The target is a GntR family transcriptional regulator from a Planctomycetota bacterium.

Target sequence: MDPLTVDPRRPAPPSRQLVEGLLDRIASGVLGPGERLPSVRALAADVLVNPNTVGKAYRDLEALGVAAGRTGSGVYVTDDARERARELRGGETRDDLVRAWGAARAAGHRENDLLTLLGVEPAVASEGNER

Starting minibinder: SRVAAARAWFDIVEDKLDSASKETLSSLLSITKSALNKLFPEIDLDGFESEDDDDYYEDYYGGYNLSEEDNMILDYLVYVFWKLKRKLAQ

Co-folded model of the target and the binder:
Amino acid sequence: MDPLTVDPRRPAPPSRQLVEGLLDRIASGVLGPGERLPSVRALAADVLVNPNTVGKAYRDLEALGVAAGRTGSGVYVTDDARERARELRGGETRDDLVRAWGAARAAGHRENDLLTLLGVEPAVASEGNER
Amino acid sequence: SRVAAARAWFDIVEDKLDSASKETLSSLLSITKSALNKLFPEIDLDGFESEDDDDYYEDYYGGYNLSEEDNMILDYLVYVFWKLKRKLAQ
Repeated sequence: MDPLTVDPRRPAPPSRQLVEGLLDRIASGVLGPGERLPSVRALAADVLVNPNTVGKAYRDLEALGVAAGRTGSGVYVTDDARERARELRGGETRDDLVRAWGAARAAGHRENDLLTLLGVEPAVASEGNER
Repeated sequence: SRVAAARAWFDIVEDKLDSASKETLSSLLSITKSALNKLFPEIDLDGFESEDDDDYYEDYYGGYNLSEEDNMILDYLVYVFWKLKRKLAQ
């Protein structure tokens, strides 16, 4: 899993980039249920943003049901966060992949060439018969 | 606009990070810190370093009272401040 980062050059606001990156880590299991998220201050220093931006990202995660605050203790991943995060991110990434696949096919790329480009393990991997 | 000026400063510093002398980078850091202190005097940037203690959760959920525009400016300047500081520490 790539490190969590924020890039101010991207069109998405920094708080949105944090929400998406944290959702991806929850969906993948890197952040598990009951796990404490970094303090607002620690994360802000790690990703080079002001703490208000992290605070907003954490509020958004709470609104999505994937994180919950405990007064004086911090912000924690909720029990059903992985399922919620997978639903939230899976739809967007699936749509992006389908769109890109369609565009590549329209440009003349063949399915097997695209699978090879993506590094998908085809039934015709190099150690066996090629297809 | 003020956001455009902050973005332009970000672009200038990013262009210089890998090529400028330590003296030049130190000047850019000083200018950036001065701008932060003028525009956002309530923000304690020295408190961003190694976090040893408290959970700012309640403070930051109540938050700074910044407009969206000012928050964008702050994000550009904070990013540049940290990049310069870390580059100078190498």

All structures and binding changes here are computed predictions, not lab measurements.

## Design 1: E58W, Y64W, Y76H

Binder loop residues E58 and Y64 become tryptophan, and Y76 in helix 4 becomes histidine. The starting binder, our first baseline, cannot be placed reliably on the target, so their contacts are unknown. The variant is expected to fall short of the baseline. Its placement is also uncertain, leaving no contacts to explain why.

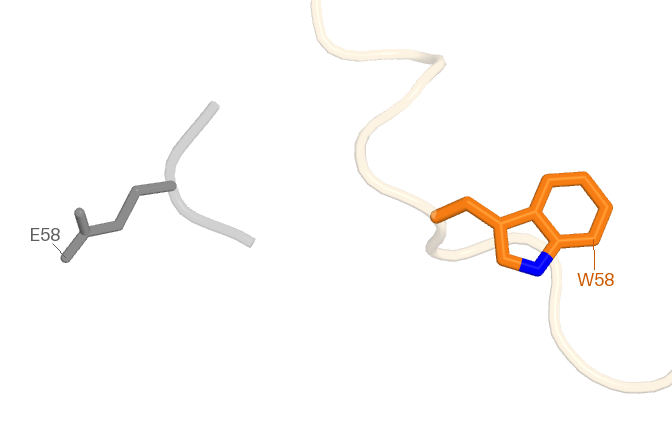
E58W, with no target residue close enough to draw; close-ups show old side chains in gray, new ones in orange and target residues in blue. Only one of the repeated predictions is pictured each time, with dashes for its possible hydrogen bonds; the description keeps to bonds found in a majority of the models.

## Design 2: Y57K, Y60L, W82I

The binder gives up aromatic rings at loop positions 57 and 60 and at 82 in helix 4, all without known partners. Swapped into the baseline, these substitutions impair predicted binding. Again, no dependable complex emerges to interpret.

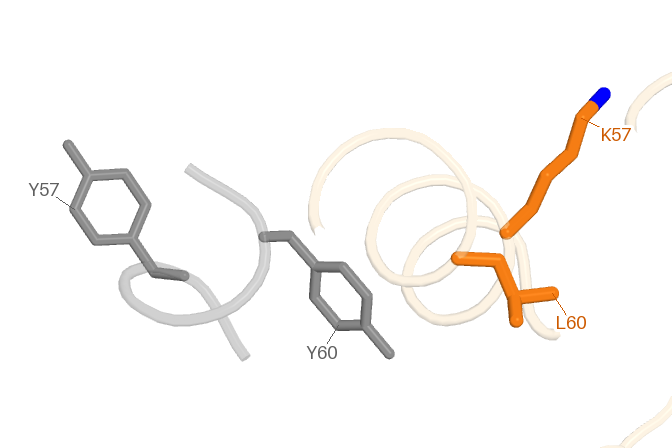
Y57K and Y60L, with no target residue near enough to show.

## Design 3: D75E, R86N

In helix 4, D75E lengthens an acid and R86N removes a positive charge. Once they are made, the modelled interaction is undermined. Contacts are uncertain before and after, and the starting binder remains the baseline.

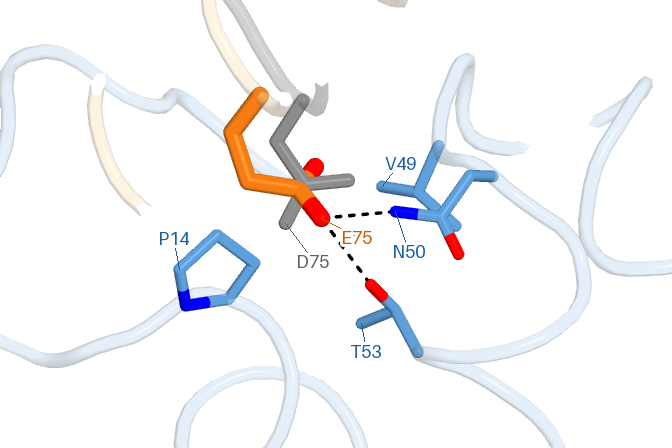
D75E beside target P14, V49, N50 and T53.

## Design 4: M72W, W82L

Helix 4, whose contacts are still unknown, gains a tryptophan at 72 and loses one at 82. The variant is expected to surpass the baseline, and replaces it.

The binder now docks convincingly, with W72 against target P13 and P14, and L82 against target L48. Proline rings stack well on aromatic faces and leucines pack well together, so either substitution could be responsible.

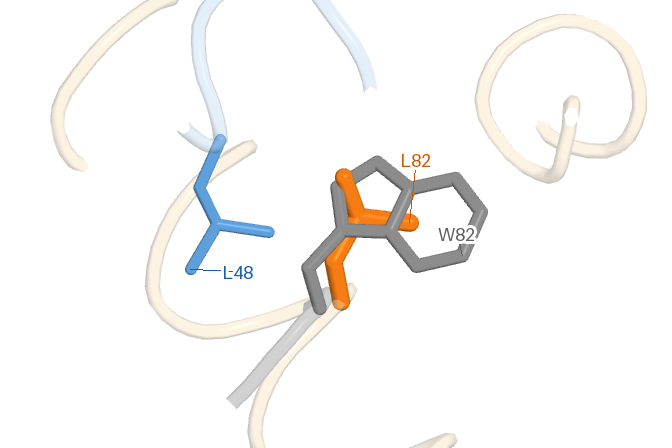
W82L beside target L48.

## Design 5: G47E, G63L

Two binder glycines acquire side chains. G47 in helix 3 hydrogen-bonds through its backbone to target R41, while loop residue G63 grazes target N52. The substitutions boost predicted binding, and both carry forward.

E47 forms a salt bridge with R41, and L63 rests on target P51, although W72 loses target P14. Charge pairing, added nonpolar contact or a stiffer backbone may contribute.

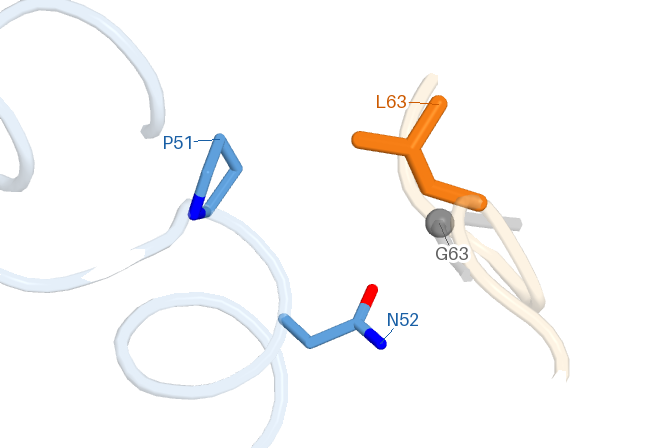
G63L with target P51 and N52.

## Design 6: V3M, D11E, E68D

V3 and D11 in helix 1 and E68 in helix 4 have no consistent target contact. Once they are substituted, the computed interaction is strengthened, giving a new baseline.

Only E11 reaches the target, brushing R9. Elsewhere, binder R7 gains a hydrogen bond to the R9 backbone, E51 meets target A45, and W72 meets target A12. The benefit may be indirect, through a shift in how the binder sits.

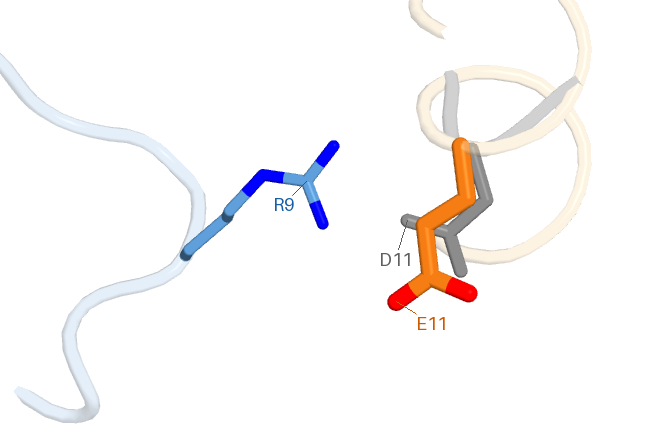
D11E near target R9.

## Design 7: T24E, S50A

T24 in helix 2 has no regular partner, while loop residue S50 lies against target R41. Given T24E and S50A, the variant is expected to roughly equal the baseline, which stays. A50 only skims R41, suggesting that the serine's contact contributes little.

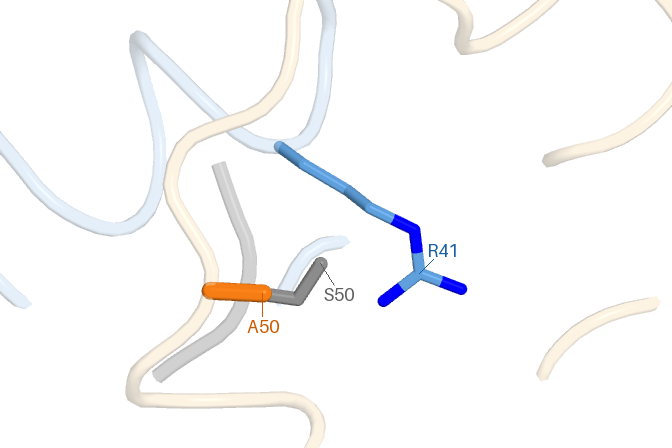
S50A beside target R41.

## Design 8: F10L, S50D

F10 in helix 1 covers target P8 and R9, and S50 sits against target R41. Swapping in leucine and aspartate impairs predicted binding.

L10 keeps only P8, and D50 has no lasting contact. Target P51 also exchanges binder Y60 for Y64, and binder D55 meets target S39. Losing the broad phenylalanine ring is a plausible cause, though its effect is not isolated.

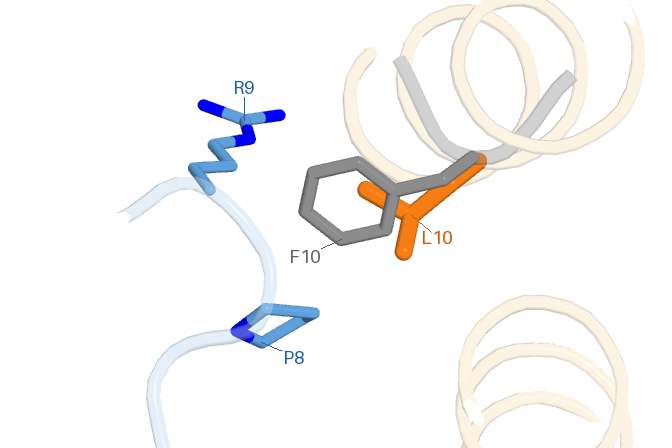
F10L with target P8 and R9.

## Design 9: F48M, S50A, Y61G

F48 in helix 3 touches target N50 and P51. In the loop, S50 touches target R41, and Y61 lies over target G55 and R59. With all three replaced, the modelled interaction is weakened.

M48 keeps the same partners, A50 grazes R41, and G61 offers only a backbone hydrogen bond to R59. Since S50A appeared tolerable earlier, the missing rings, especially Y61's, are the likelier cause.

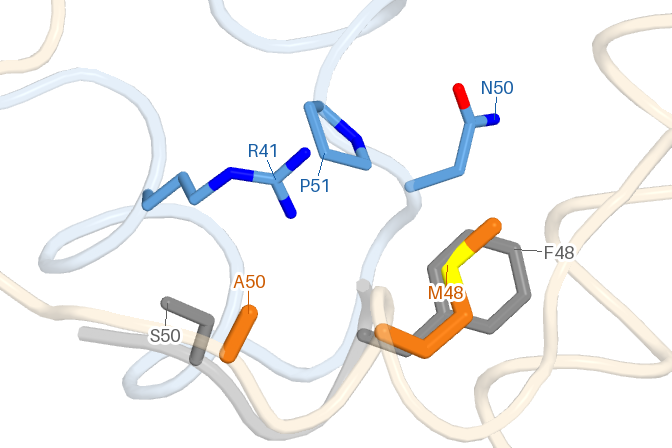
F48M and S50A with target R41, N50 and P51.

## Design 10: R7I, E47Y, F48L

R7 in helix 1 hydrogen-bonds to the backbone of target R9. In this baseline, E47 bonds to target R41 through its own backbone, and F48 contacts target N50 and P51. The variant is expected to fall far short of the baseline.

I7 loses contact, Y47 leans on R41 and P51, and L48 keeps only P51. Binder E51 and Y64 also lose packing. The new nonpolar contacts apparently cannot replace the lost hydrogen bonds and coverage of N50.

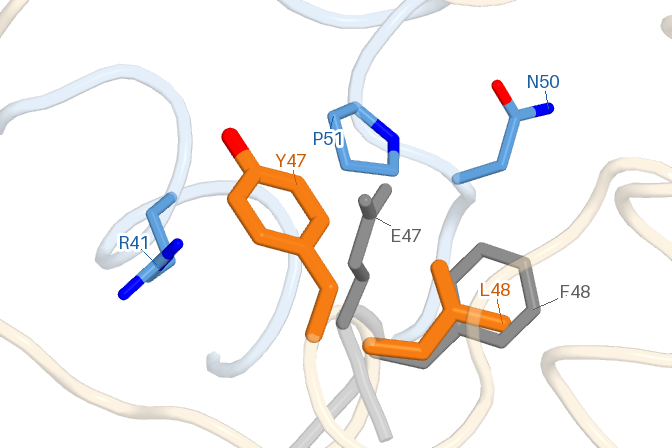
F48L and E47Y with target R41, N50 and P51.

## Design 11: Y57M, W72V

Loop residue Y57 nestles against target Y58, R59 and V75 and hydrogen-bonds to target E62. W72 now spans target P11 through P14. Swapping in methionine and valine severely impairs predicted binding.

M57 merely brushes target G72, V72 has no stable contact, and binder R7, E51 and Y60 lose interactions too. Two aromatic anchors seem to have gone at once, so their costs cannot be separated.

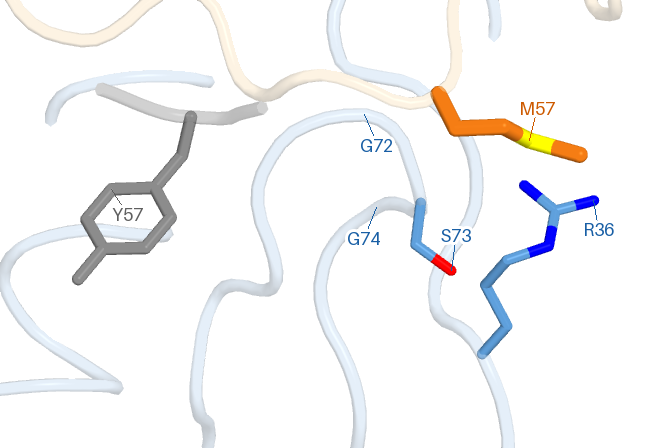
Y57M with target R36, G72, S73 and G74.

## Design 12: Y64F, W72Y

Loop residue Y64 rests on target N50 and N52, and W72 on target P11 through P14. Once each becomes a smaller aromatic, the computed interaction is undermined.

F64 keeps N52, adding a backbone hydrogen bond, but loses N50. Y72 reaches only P13 and P14, and binder R7 and E51 again lose contacts. A single ring may be too small for this proline-rich stretch, though Y64's hydroxyl could also matter.

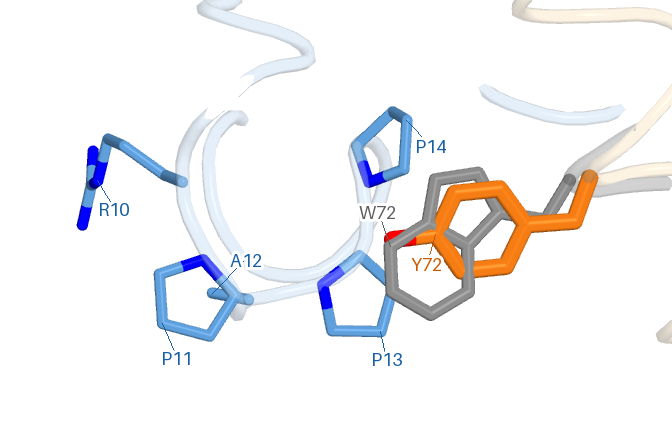
W72Y alongside target R10 through P14.

## Design 13: E14L, E47D, D75I

E14 in helix 1 grazes target R9, and E47's backbone bonds to target R41. D75 in helix 4 fits against target P14, V49 and T53, hydrogen-bonding to T53 and to both the backbone and side chain of N50. Given these substitutions, predicted binding falls far below the baseline.

The binder no longer docks reliably. Isoleucine's side chain cannot make D75's hydrogen bonds, which makes it the leading suspect of the three.

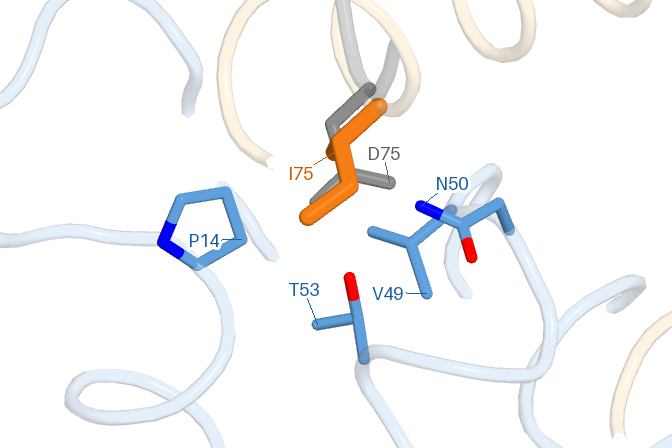
D75I with target P14, V49, N50 and T53.

## Design 14: W72F, L82I

In helix 4, W72 covers target P11 through P14, and L82 meets target L48. Introduced together, phenylalanine and isoleucine sharply reduce predicted binding.

No trustworthy placement remains. Phenylalanine offers less surface than tryptophan, and isoleucine branches closer to the backbone than leucine, so either might spoil the fit.

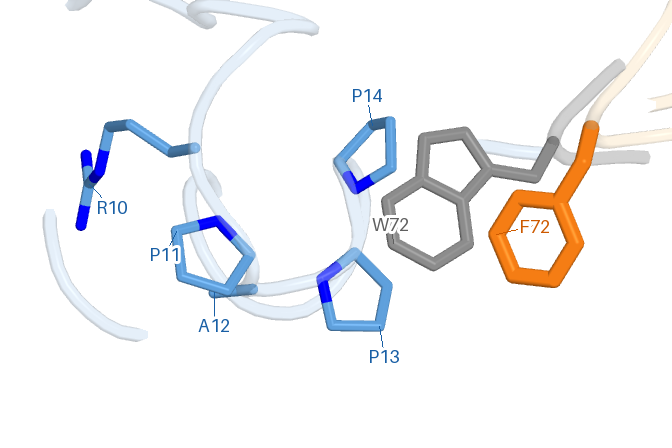
W72F alongside target R10 through P14.

## Design 15: Y57W, D75W

Tryptophan replaces Y57, which bonds to target E62, and D75, which bonds to target N50 and T53. Once both are in place, the modelled interaction is greatly weakened.

The new contacts cannot be read with confidence. A bulky ring probably crowds D75's small polar site, and W57 lacks tyrosine's hydroxyl.

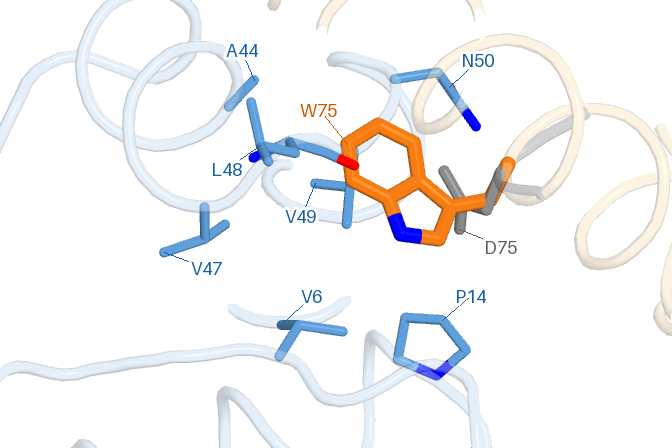
D75W among target residues including P14, L48, V49 and N50.

## Design 16: S50D, Y60F, G62D

In the binder loop, S50 touches target R41 and G62 skims target N52. Y60 lies against target V40, R41 and P51 and hydrogen-bonds to R41. The variant is expected to bind about as well as the baseline, which is retained.

D50 contacts R41, F60 keeps V40 and R41 without the hydrogen bond, and D62 has no steady partner. Binder R7 also loses its bond to target R9. Those bonds may be dispensable, or the added acid near R41 may compensate.

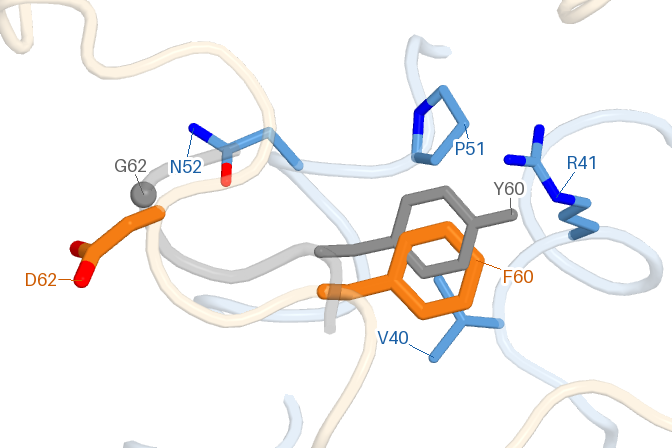
Y60F and G62D with target V40, R41, P51 and N52.

## What this target wants

The best overall is design 6, which carries V3M, D11E, G47E, G63L, E68D, M72W and W82L. It is predicted to bind far better than the start, with a confidently modelled interface.

Final sequence: SRMAAARAWFEIVEDKLDSASKETLSSLLSITKSALNKLFPEIDLDEFESEDDDDYYEDYYGLYNLSDEDNWILDYLVYVFLKLKRKLAQ

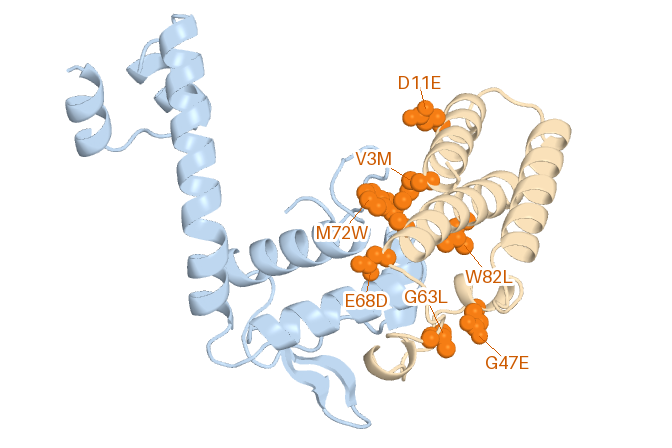
The final complex, with the target in pale blue, the binder in pale orange and side chains that differ from the start as orange spheres.

Because substitutions come in groups, single-position preferences are inferences. On binder helix 4, the predictions favor tryptophan at 72 across target P11 through P14, and leucine at 82 against target L48. Between them, they favor a small polar side chain at 75, where aspartate joins binder N71 in hydrogen-bonding to target N50 and T53.

Elsewhere, they favor aromatic rings: F10 on target P8 and R9, F48 on target N50 and P51, Y61 over target G55 and R59, and Y57 with its hydroxyl available to target E62. Acids appear to suit target R41, which forms a salt bridge with binder D55.

Binder positions 50, 60 and 62 seem to tolerate some change. The predictions argue against shrinking W72, stripping the aromatic anchors, putting a bulky hydrophobic residue at 75, or assuming that similar side chains are interchangeable.